Antibody mutations at the surface of a Cuniculiplasma DUF2249 protein

The target, a DUF2249 domain-containing protein from Cuniculiplasma: MIEEDYRYISCGGDPLTYLKSAFKAMKIELEPGQEGRMLFMMEKFPYDRNIFSSLANQNAMDITKFEEKDGELTIEMVRNQQN

The starting antibody Fv: VH: QVQLPESGPRLVKPSETLSLTCSVSGESISRRALEWTWIRQHPGKGLEWIGNIDYKGRPEYSPSLKTRLTISIDTSKNQFYLRLNSATAADTAVYYCARERVPSGSGTTFFLRDIVWGQGTTVTVSS VL: DIVMTQSPLSLPVTPGEPASISCRSSQSSPHPILQRLRDWYLQKPGQSPQLLIYLASNRFSGVPDRFSGSGSGTYFTLKISRVEAEDVGVYYCMQDFQDPPTFGQGTKVEIK

Predicted starting complex, target first:
């Protein structure tokens, strides 16, 4: 499992584009069928789960875990075998 | 300073293969968190994303071009390439290579829209 | 692919007057926030494209405040409140909410 920690980053005022690019970065690092994890601070990325799922799906990944705890967000995903 | 000069034949005959090279200087093409892109600009029309290749050598292709298109990378020469088979007049365009940064975690600061463009090279497909 | 349609395709302007360019996408995202993944670029003569507006309405660093972007759904607009001679070139809208990213045909702005 590849883990990327985005809890302490600066988004430059554009968290949505940053988040989309973070999913693209994870797609680049994962082999098909491999699992990844990303960590975020919820206050920097105040979006509904469906936004995260959409961005993952656009990058050939499916979300397998979406956990909110103590202001932190843990997302796990798998890269699809066909993409 | 990163520079991305494009090179290759300026005239290609119909049905032949259009081949371009992007030579990268000032930065290693094998660095993580980089994506290398081909974009073209048609006469009297707009820009078109052709495809990209990551530092691991995995390409992504525009669906409209995928069946004719190969993008490849040679880290030892610090170059990446465009090969478009079965050229037609519709492939006449200015071709640009570009480099984008993607985020890497671990507290790395990410500069939004950190894109470097080549100067562009004109390719004409005609008899 | 998402088709981006710009209007007008040619825009002769008098310096000091406002200008407006529209861009319509052939589809929208089912997620309203993602529909705002729209950029505007300017390609000045002899140059590569440069970013003006990102996320539909945010000016990129160094872009004068006479440029503004707005819109929702499938319809987005770039406005120049007072055109200057340095604003000539071809303006492109771009969507990035669905792969592949796609561009409008371009709007050529020139001084009449």
């Amino acid at each position: 499992m590849i883990e990327e920690d985005y809890r302490y980053i600066s988004c430059g005022g554009d968290p949505l584009t940053y988040l989309k690019s973070a999913f693209k970065a994870m797609k680049i690092e994962l082999e098909p069928g491999q699992e990844g994890r990303m960590l975020f601070m919820m206050e920097k990325f105040p979006y509904d789960r469906n936004i995260f799922s959409s961005l993952a799906n656009q990058n050939a990944m499916d979300i397998t875990k979406f956990e909110e705890k103590d202001g932190e967000l843990t997302i796990e995903m798998v890269r699809n075998q066909q993409n | 300073q990163v520079q991305l000069p494009e090179s290759g034949p300026r005239l290609v005959k119909p049905s032949e293969t259009l081949s371009l090279t992007c030579s990268v200087s000032g930065e290693s093409i094998s660095r993580r968190a980089l994506e290398w892109t081909w974009i073209r600009q048609h006469p009297g029309k707009g820009l078109e994303w052709i495809g990209n290749i990551d530092y691991k050598g995995r390409p992504e292709y525009s669906p409209s071009l995928k069946t004719r298109l190969t993008i490849s990378i040679d880290t030892s020469k610090n170059q990446f390439y465009l090969r478009l088979n079965s050229a037609t007049a519709a492939d006449t365009a200015v071709y640009y290579c570009a480099r984008e940064r993607v985020p890497s975690g671990s507290g790395t600061t990410f500069f939004l829209r950190d894109i470097v463009w080549g100067q562009g090279t004109t390719v004409t497909v005609s008899s | 692919d998402i088709v981006m349609t710009q209007s007008p395709l040619s825009l002769p302007v008098t310096p000091g007057e406002p200008a407006s360019i529209s861009c319509r996408s052939s589809q929208s995202s089912p997620h309203p926030i993602l529909q705002r993944l729209r950029d505007w670029y300017l390609q000045k003569p002899g140059q590569s494209p440069q970013l003006l507006i990102y996320l539909a309405s945010n000016r990129f660093s160094g872009v004068p405040d006479r440029f503004s972007g707005s819109g929702s759904g499938t319809y987005f607009t770039l406005k120049i409140s007072r055109v200057e001679a340095e604003d000539v070139g071809v303006y492109y809208c771009m969507q990035d909410f669905q792969d592949p990213p796609t561009f409008g045909q371009g709007t050529k702005v020139e001084i009449k």

The site centers on a helix running from Leu16 to Glu29, with flanking loops, an N-terminal strand and a second helix bearing Ile51 and Leu55. Antibody positions carry H: (heavy) or L: (light) and are numbered sequentially along each chain; unprefixed residues are the target's. All structures and binding outcomes here are computed predictions, not measurements. Each design is built on and compared with the current lead, initially the starting antibody.

Is H:N52K/H:Y55P/H:G105T/L:L55Y likely to hurt the interaction? H:Asn52 grazes Lys24, H:Tyr55 contacts Ile28 and Glu29, H:Gly105 hydrogen-bonds to Glu4, and L:Leu55 touches Leu16. Yes, predicted binding falls sharply. Threonine and tyrosine add contacts, but proline loses Glu29 and the new lysine sits near Lys24 and Lys27, so repulsion may contribute.

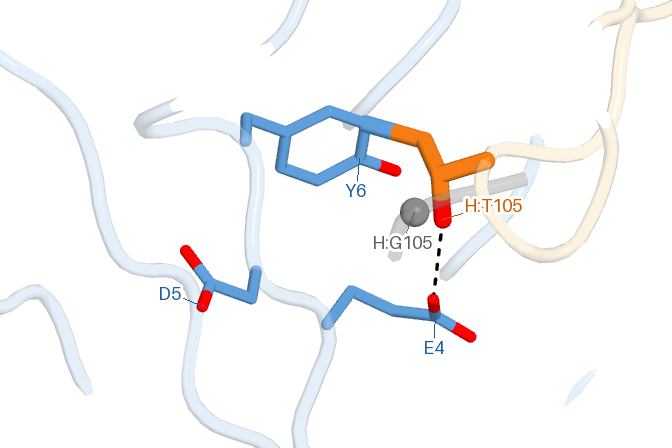
H:G105T beside Glu4, Asp5 and Tyr6, with the old side chain gray, the new one orange and target residues blue. Only one of the repeated predictions is pictured each time, with dashes for its possible hydrogen bonds; the text follows the consensus of the predictions, so the two can differ.

Is H:P103Y likely to strengthen binding? This CDR-H3 proline nestles among Tyr6, Tyr18, Ser21 and Ala22. No, the prediction is neutral. Tyrosine only skims the surface, but gains elsewhere, including a salt bridge to Asp14, may compensate.

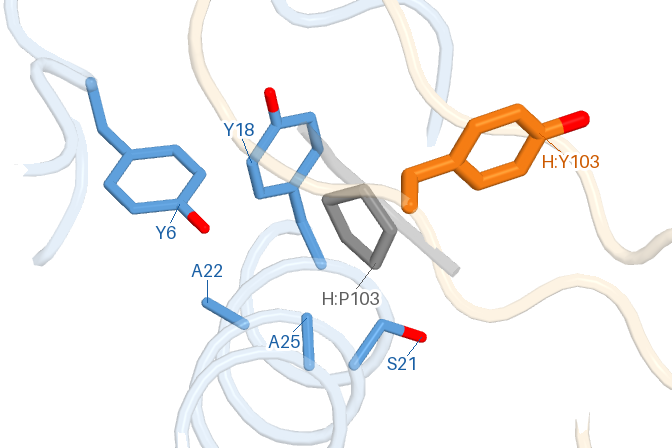
H:P103Y with Tyr6, Tyr18, Ser21, Ala22 and Ala25.

How does L:L34V change binding? This CDR-L1 leucine covers Leu16, Ile51 and Leu55. It erodes predicted binding severely. Valine just brushes Ile51 and Ser54, and is probably too short for this hydrophobic patch.

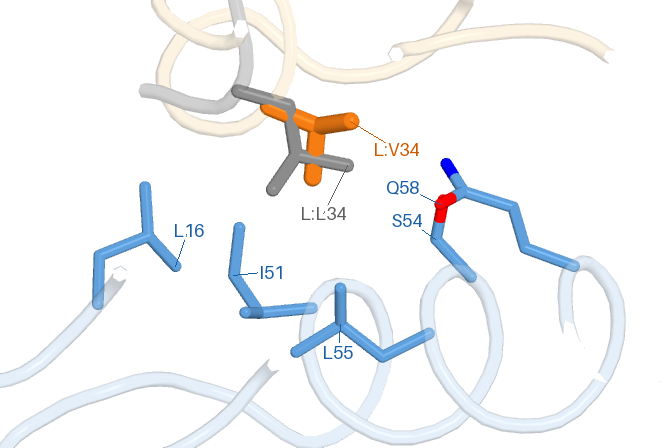
L:L34V with Leu16, Ile51, Ser54, Leu55 and Gln58.

Is H:S104T/L:L37F harmful or helpful? H:Ser104 grazes Glu4 and Tyr6, while L:Leu37 touches Leu16. Helpful, by prediction, and it becomes the current lead. Threonine remains peripheral, but phenylalanine spans Leu16, Lys20 and Leu55, and salt bridges appear at Lys24 and Asp14. The ring's broader coverage is a plausible cause, though neither mutation is tested alone.

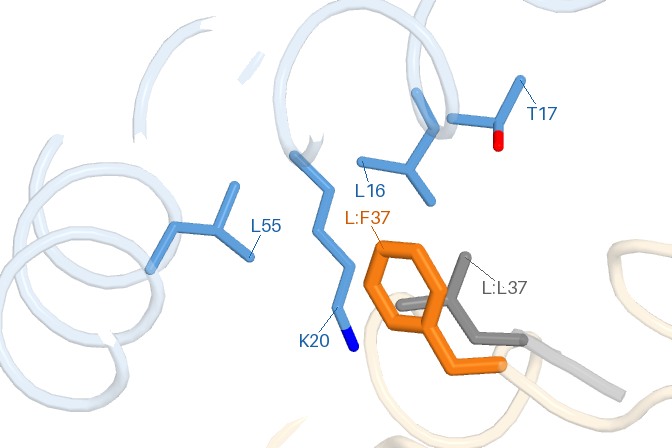
L:L37F with Leu16, Thr17, Lys20 and Leu55.

Would H:Y55F/L:L34E/L:Y54T/L:D96S hurt the interaction? In that order, the old residues hydrogen-bond to Glu29, touch Ile51, touch Thr17 and pair with Lys20. Yes, modelled binding is far weaker. All four contacts go, although glutamate finds a hydrogen bond to Ser54. A charge beside the hydrophobic patch may add to the cost.

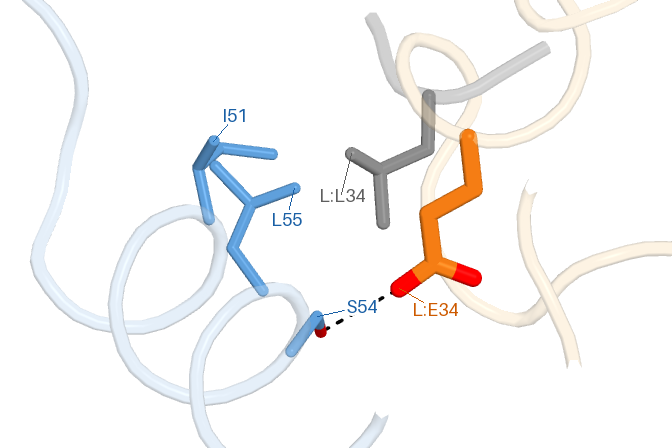
L:L34E with Ile51, Ser54 and Leu55.

Should H:E60Y/L:L55Q strengthen binding? H:Glu60 pairs with Lys27, and L:Leu55 lies against Asp14, Leu16 and Thr17. No, it is predicted to weaken it. New hydrogen bonds to Arg79 and Thr17 apparently fail to repay the lost salt bridges to Lys27 and, nearby, Asp14.

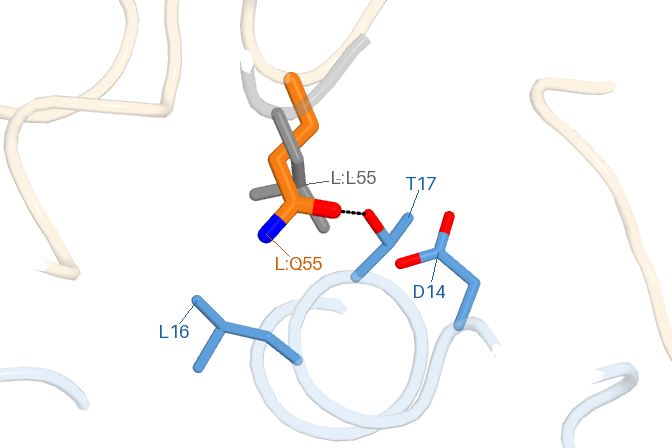
L:L55Q with Asp14, Leu16 and Thr17.

What does H:T109S do to binding? This CDR-H3 threonine lightly touches Ser10 and Tyr18. It leaves predicted binding about as is. Serine still skims Tyr18, suggesting the missing methyl group does little.

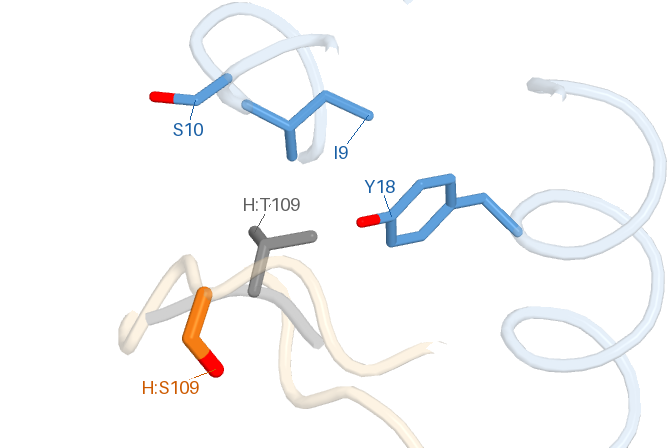
H:T109S with Ile9, Ser10 and Tyr18.

Does H:R32Y/H:E35R/H:V102S/L:D96K harm or help the complex? H:Arg32 pairs with Glu29, H:Glu35 with Lys24 and L:Asp96 with Lys20, while H:Val102 rests on Lys24 and Ala25. It harms it greatly in the prediction. The antibody cannot be placed reliably, so its new contacts are unknown. Replacing two lysine-facing acids with positive residues plausibly causes repulsion.

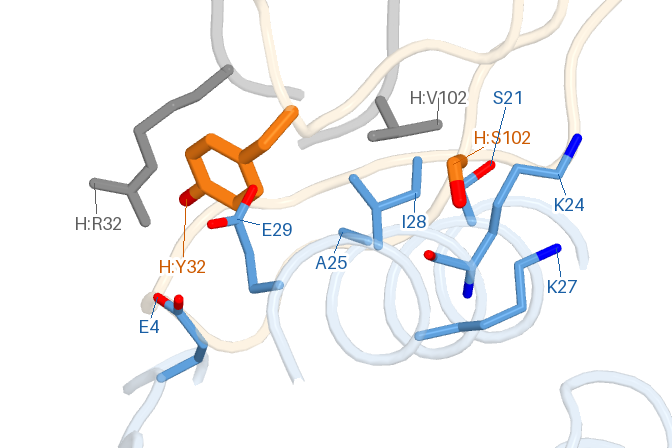
H:R32Y and H:V102S laid onto the current lead's pose, with Glu4, Ser21, Lys24, Ala25, Lys27, Ile28 and Glu29.

Is H:E35T/H:K56Q/H:T109G/H:F111L likely to hurt the interaction? H:Glu35 pairs with Lys24, H:Lys56 bonds to Glu31 and the Glu29 backbone, and the other two graze Tyr18. Yes, computed binding drops steeply. Threonine still touches Lys24 and glutamine bonds to the Ile28 backbone, but both salt bridges vanish, a likely cost. The other two positions lose steady contact.

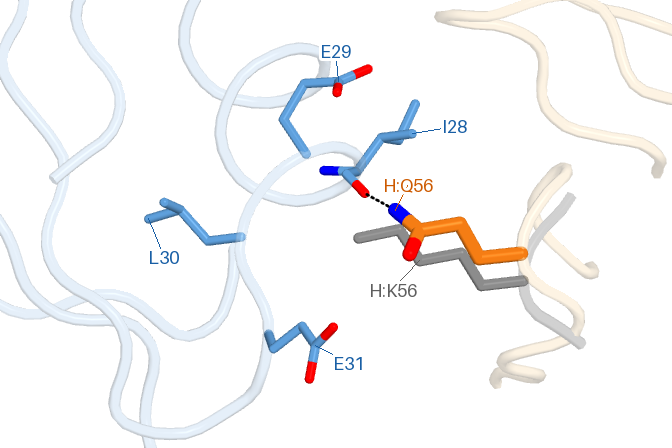
H:K56Q with Ile28, Glu29, Leu30 and Glu31.

Is H:P59N/L:D96M likely to strengthen binding? H:Pro59 has no lasting contact, whereas L:Asp96 holds Lys20 by a salt bridge and a backbone hydrogen bond. No, weaker binding is expected. Methionine keeps only the backbone bond, suggesting the charge matters, although losing proline could also loosen CDR-H2.

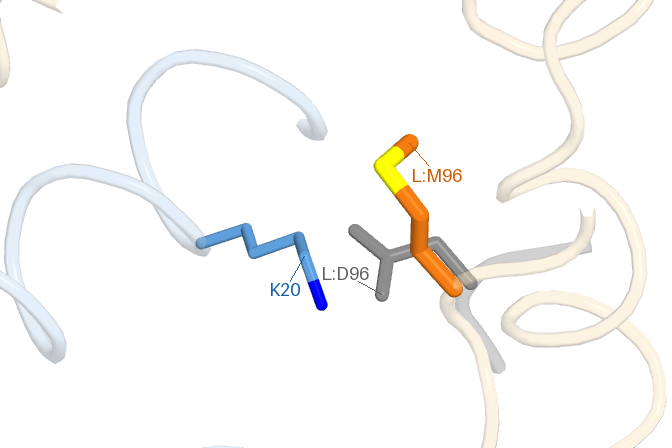
L:D96M beside Lys20.

How does H:V102L change binding? The valine sits on Lys24 and Ala25 of the central helix. It boosts predicted binding, and this design becomes the current lead. Leucine also reaches Ser21, and neighboring H:Pro103 gains a backbone hydrogen bond to Tyr6. The longer side chain probably seats CDR-H3 more snugly.

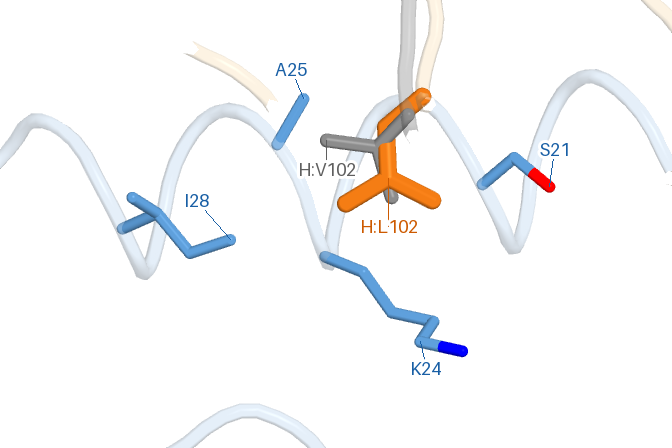
H:V102L with Ser21, Lys24, Ala25 and Ile28.

Is H:L102Q/H:L112T/L:H31Q/L:L34I harmful or helpful? H:Leu102 covers Ser21, Lys24 and Ala25, H:Leu112 touches Thr17, L:His31 hydrogen-bonds to Ser54, and L:Leu34 meets Ile51 and Leu55. Harmful, as modelled. Positions H:102 and L:34 keep their partners, but the Ser54 bond, two Thr17 contacts and one Lys24 salt bridge disappear. No single mutation can be blamed.

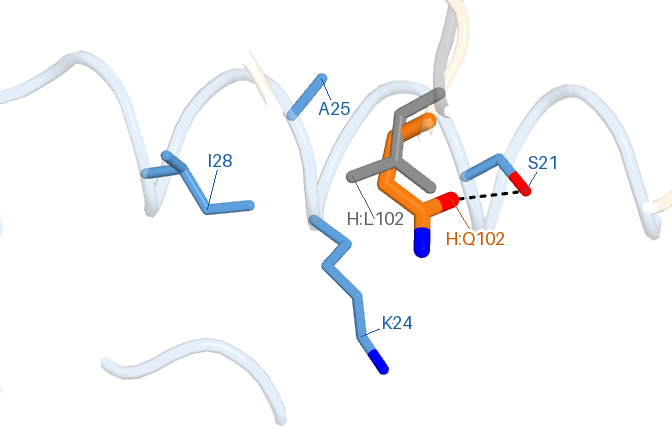
H:L102Q with Ser21, Lys24, Ala25 and Ile28.

Would L:Y54D hurt the interaction? This framework tyrosine leans on Thr17. No, predicted binding stays about the same. Aspartate hydrogen-bonds to Thr17 instead, so the ring seems dispensable.

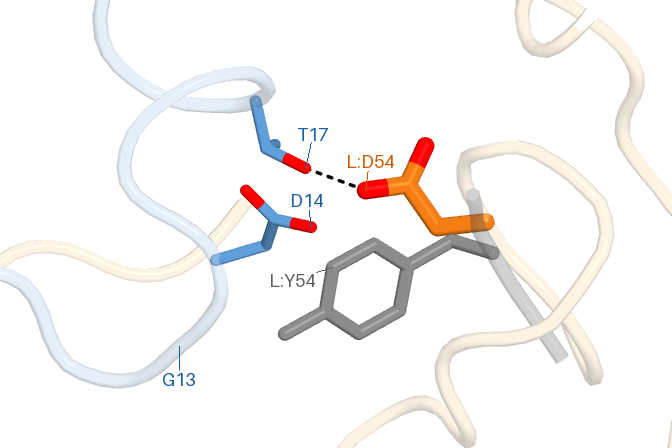
L:Y54D with Gly13, Asp14 and Thr17.

Should H:Y55R/H:R58S/L:L34I/L:F97V strengthen binding? H:Tyr55 contacts Ile28 and Glu29, and H:Arg58 bonds to the Ile28 and Leu30 backbones and Glu31, close to Arg79. L:Leu34 meets Ile51 and Leu55, and the L:Phe97 backbone bonds to Gln58. No, the computed effect is neutral. Both light-chain positions keep their contacts. Serine gives up the bonds of H:Arg58, perhaps offset by less repulsion from Arg79 and the new arginine's salt bridge to Glu29.

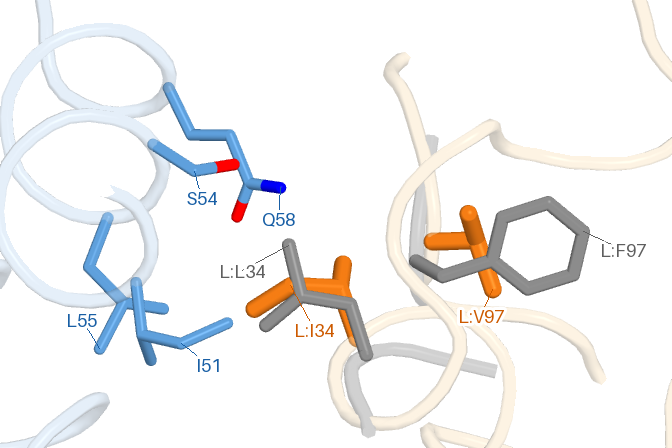
L:L34I and L:F97V with Ile51, Ser54, Leu55 and Gln58.

What does H:R58L/H:T104N/L:I33Y/L:R36K do to binding? H:Arg58 grips the Ile28 to Glu31 stretch, H:Thr104 grazes Glu4 and Tyr6, L:Ile33 covers Leu16, Tyr47 and Ile51, and L:Arg36 pairs with Asp14. It erodes predicted binding. Leucine and asparagine make only glancing contact, tyrosine retains just Ile51, and lysine misses Asp14. Since the previous design tolerates losing H:Arg58 and the Asp14 bridge, thinner hydrophobic coverage is a reasonable suspect.

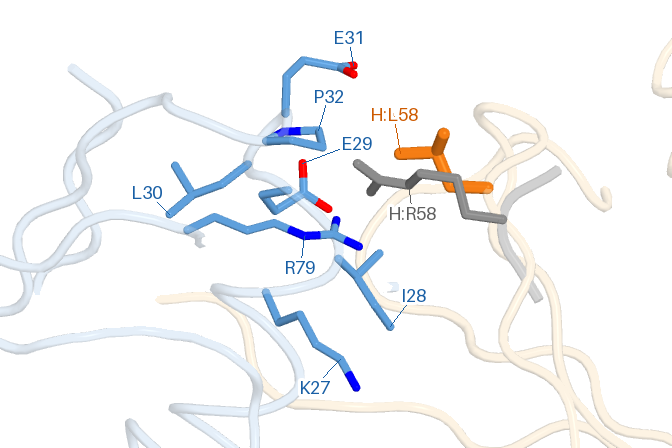
H:R58L with Lys27, Ile28, Glu29, Leu30, Glu31, Pro32 and Arg79.

Does H:E60D/H:G107S/H:L112V/L:F37Y harm or help the complex? H:Glu60 pairs with Lys27, H:Gly107 has no regular partner, H:Leu112 touches Thr17, and L:Phe37 spans Leu16, Lys20 and Leu55. It is predicted to help, and becomes the current lead. Aspartate keeps Lys27, while tyrosine adds hydrogen bonds to the Leu16 and Lys20 backbones. Serine and valine make no steady contact, yet CDR-H3 gains bonds to Tyr6 and Ser10. Either set of new bonds could explain the gain.

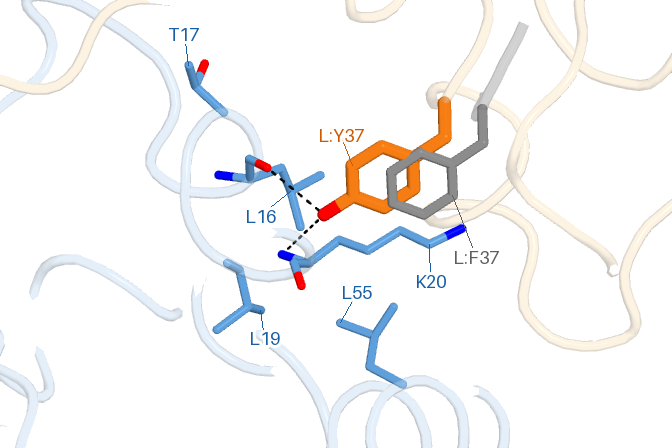
L:F37Y with Leu16, Thr17, Leu19, Lys20 and Leu55.

Is H:K56M likely to hurt the interaction? This CDR-H2 lysine pairs with Glu31 and hydrogen-bonds to the Glu29 backbone. Yes, predicted binding is far weaker. Methionine, similar in length but uncharged, makes neither bond, and H:Tyr55 lets go of Glu29 too. The lysine's charged tip seems to anchor this loop.

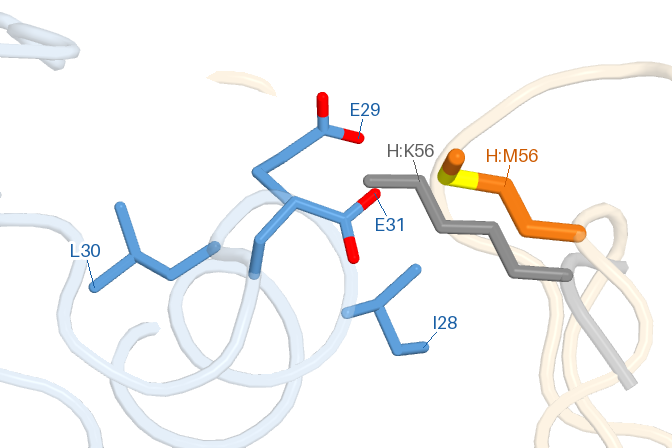
H:K56M with Ile28, Glu29, Leu30 and Glu31.

The best design overall carries H:E60D/H:V102L/H:S104T/H:G107S/H:L112V/L:L37Y. It is predicted to bind far better than the starting antibody, with a confidently modelled interface.

Its sequence: VH: QVQLPESGPRLVKPSETLSLTCSVSGESISRRALEWTWIRQHPGKGLEWIGNIDYKGRPDYSPSLKTRLTISIDTSKNQFYLRLNSATAADTAVYYCARERLPTGSSTTFFVRDIVWGQGTTVTVSS VL: DIVMTQSPLSLPVTPGEPASISCRSSQSSPHPILQRYRDWYLQKPGQSPQLLIYLASNRFSGVPDRFSGSGSGTYFTLKISRVEAEDVGVYYCMQDFQDPPTFGQGTKVEIK

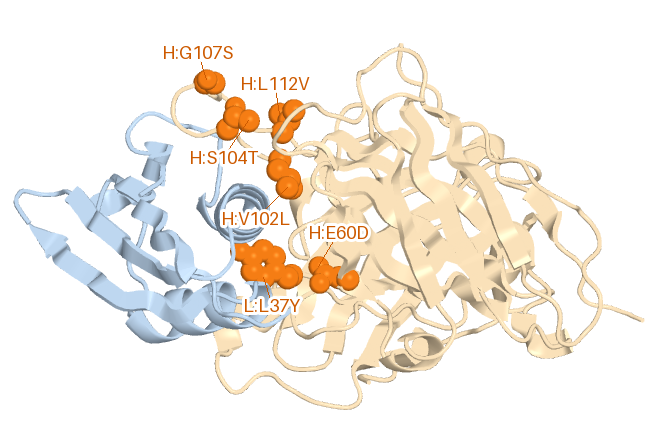
The whole final complex, with the target pale blue, the antibody pale orange and side chains that differ from the start as orange spheres.

Against this target, the predictions favor good coverage of the hydrophobic patch around Leu16, Ile51 and Leu55: isoleucine at L:33, leucine or isoleucine at L:34, and an aromatic ring at L:37, tyrosine in the best design. They favor leucine at H:102 against Ser21, Lys24 and Ala25, with the CDR-H3 backbone bonding along the target's N-terminal stretch.

They also favor matched charges. Lysine at H:56, facing Glu31, has the clearest support. Acids at H:35, H:60 and L:96, facing Lys24, Lys27 and Lys20, appear useful, though their evidence comes from combined mutations. H:103, H:109 and L:54 tolerate the substitutions tried. The changes to avoid, by these predictions, are shortening L:34 or making it charged, neutralizing H:56, and placing positive residues opposite the central helix's lysines.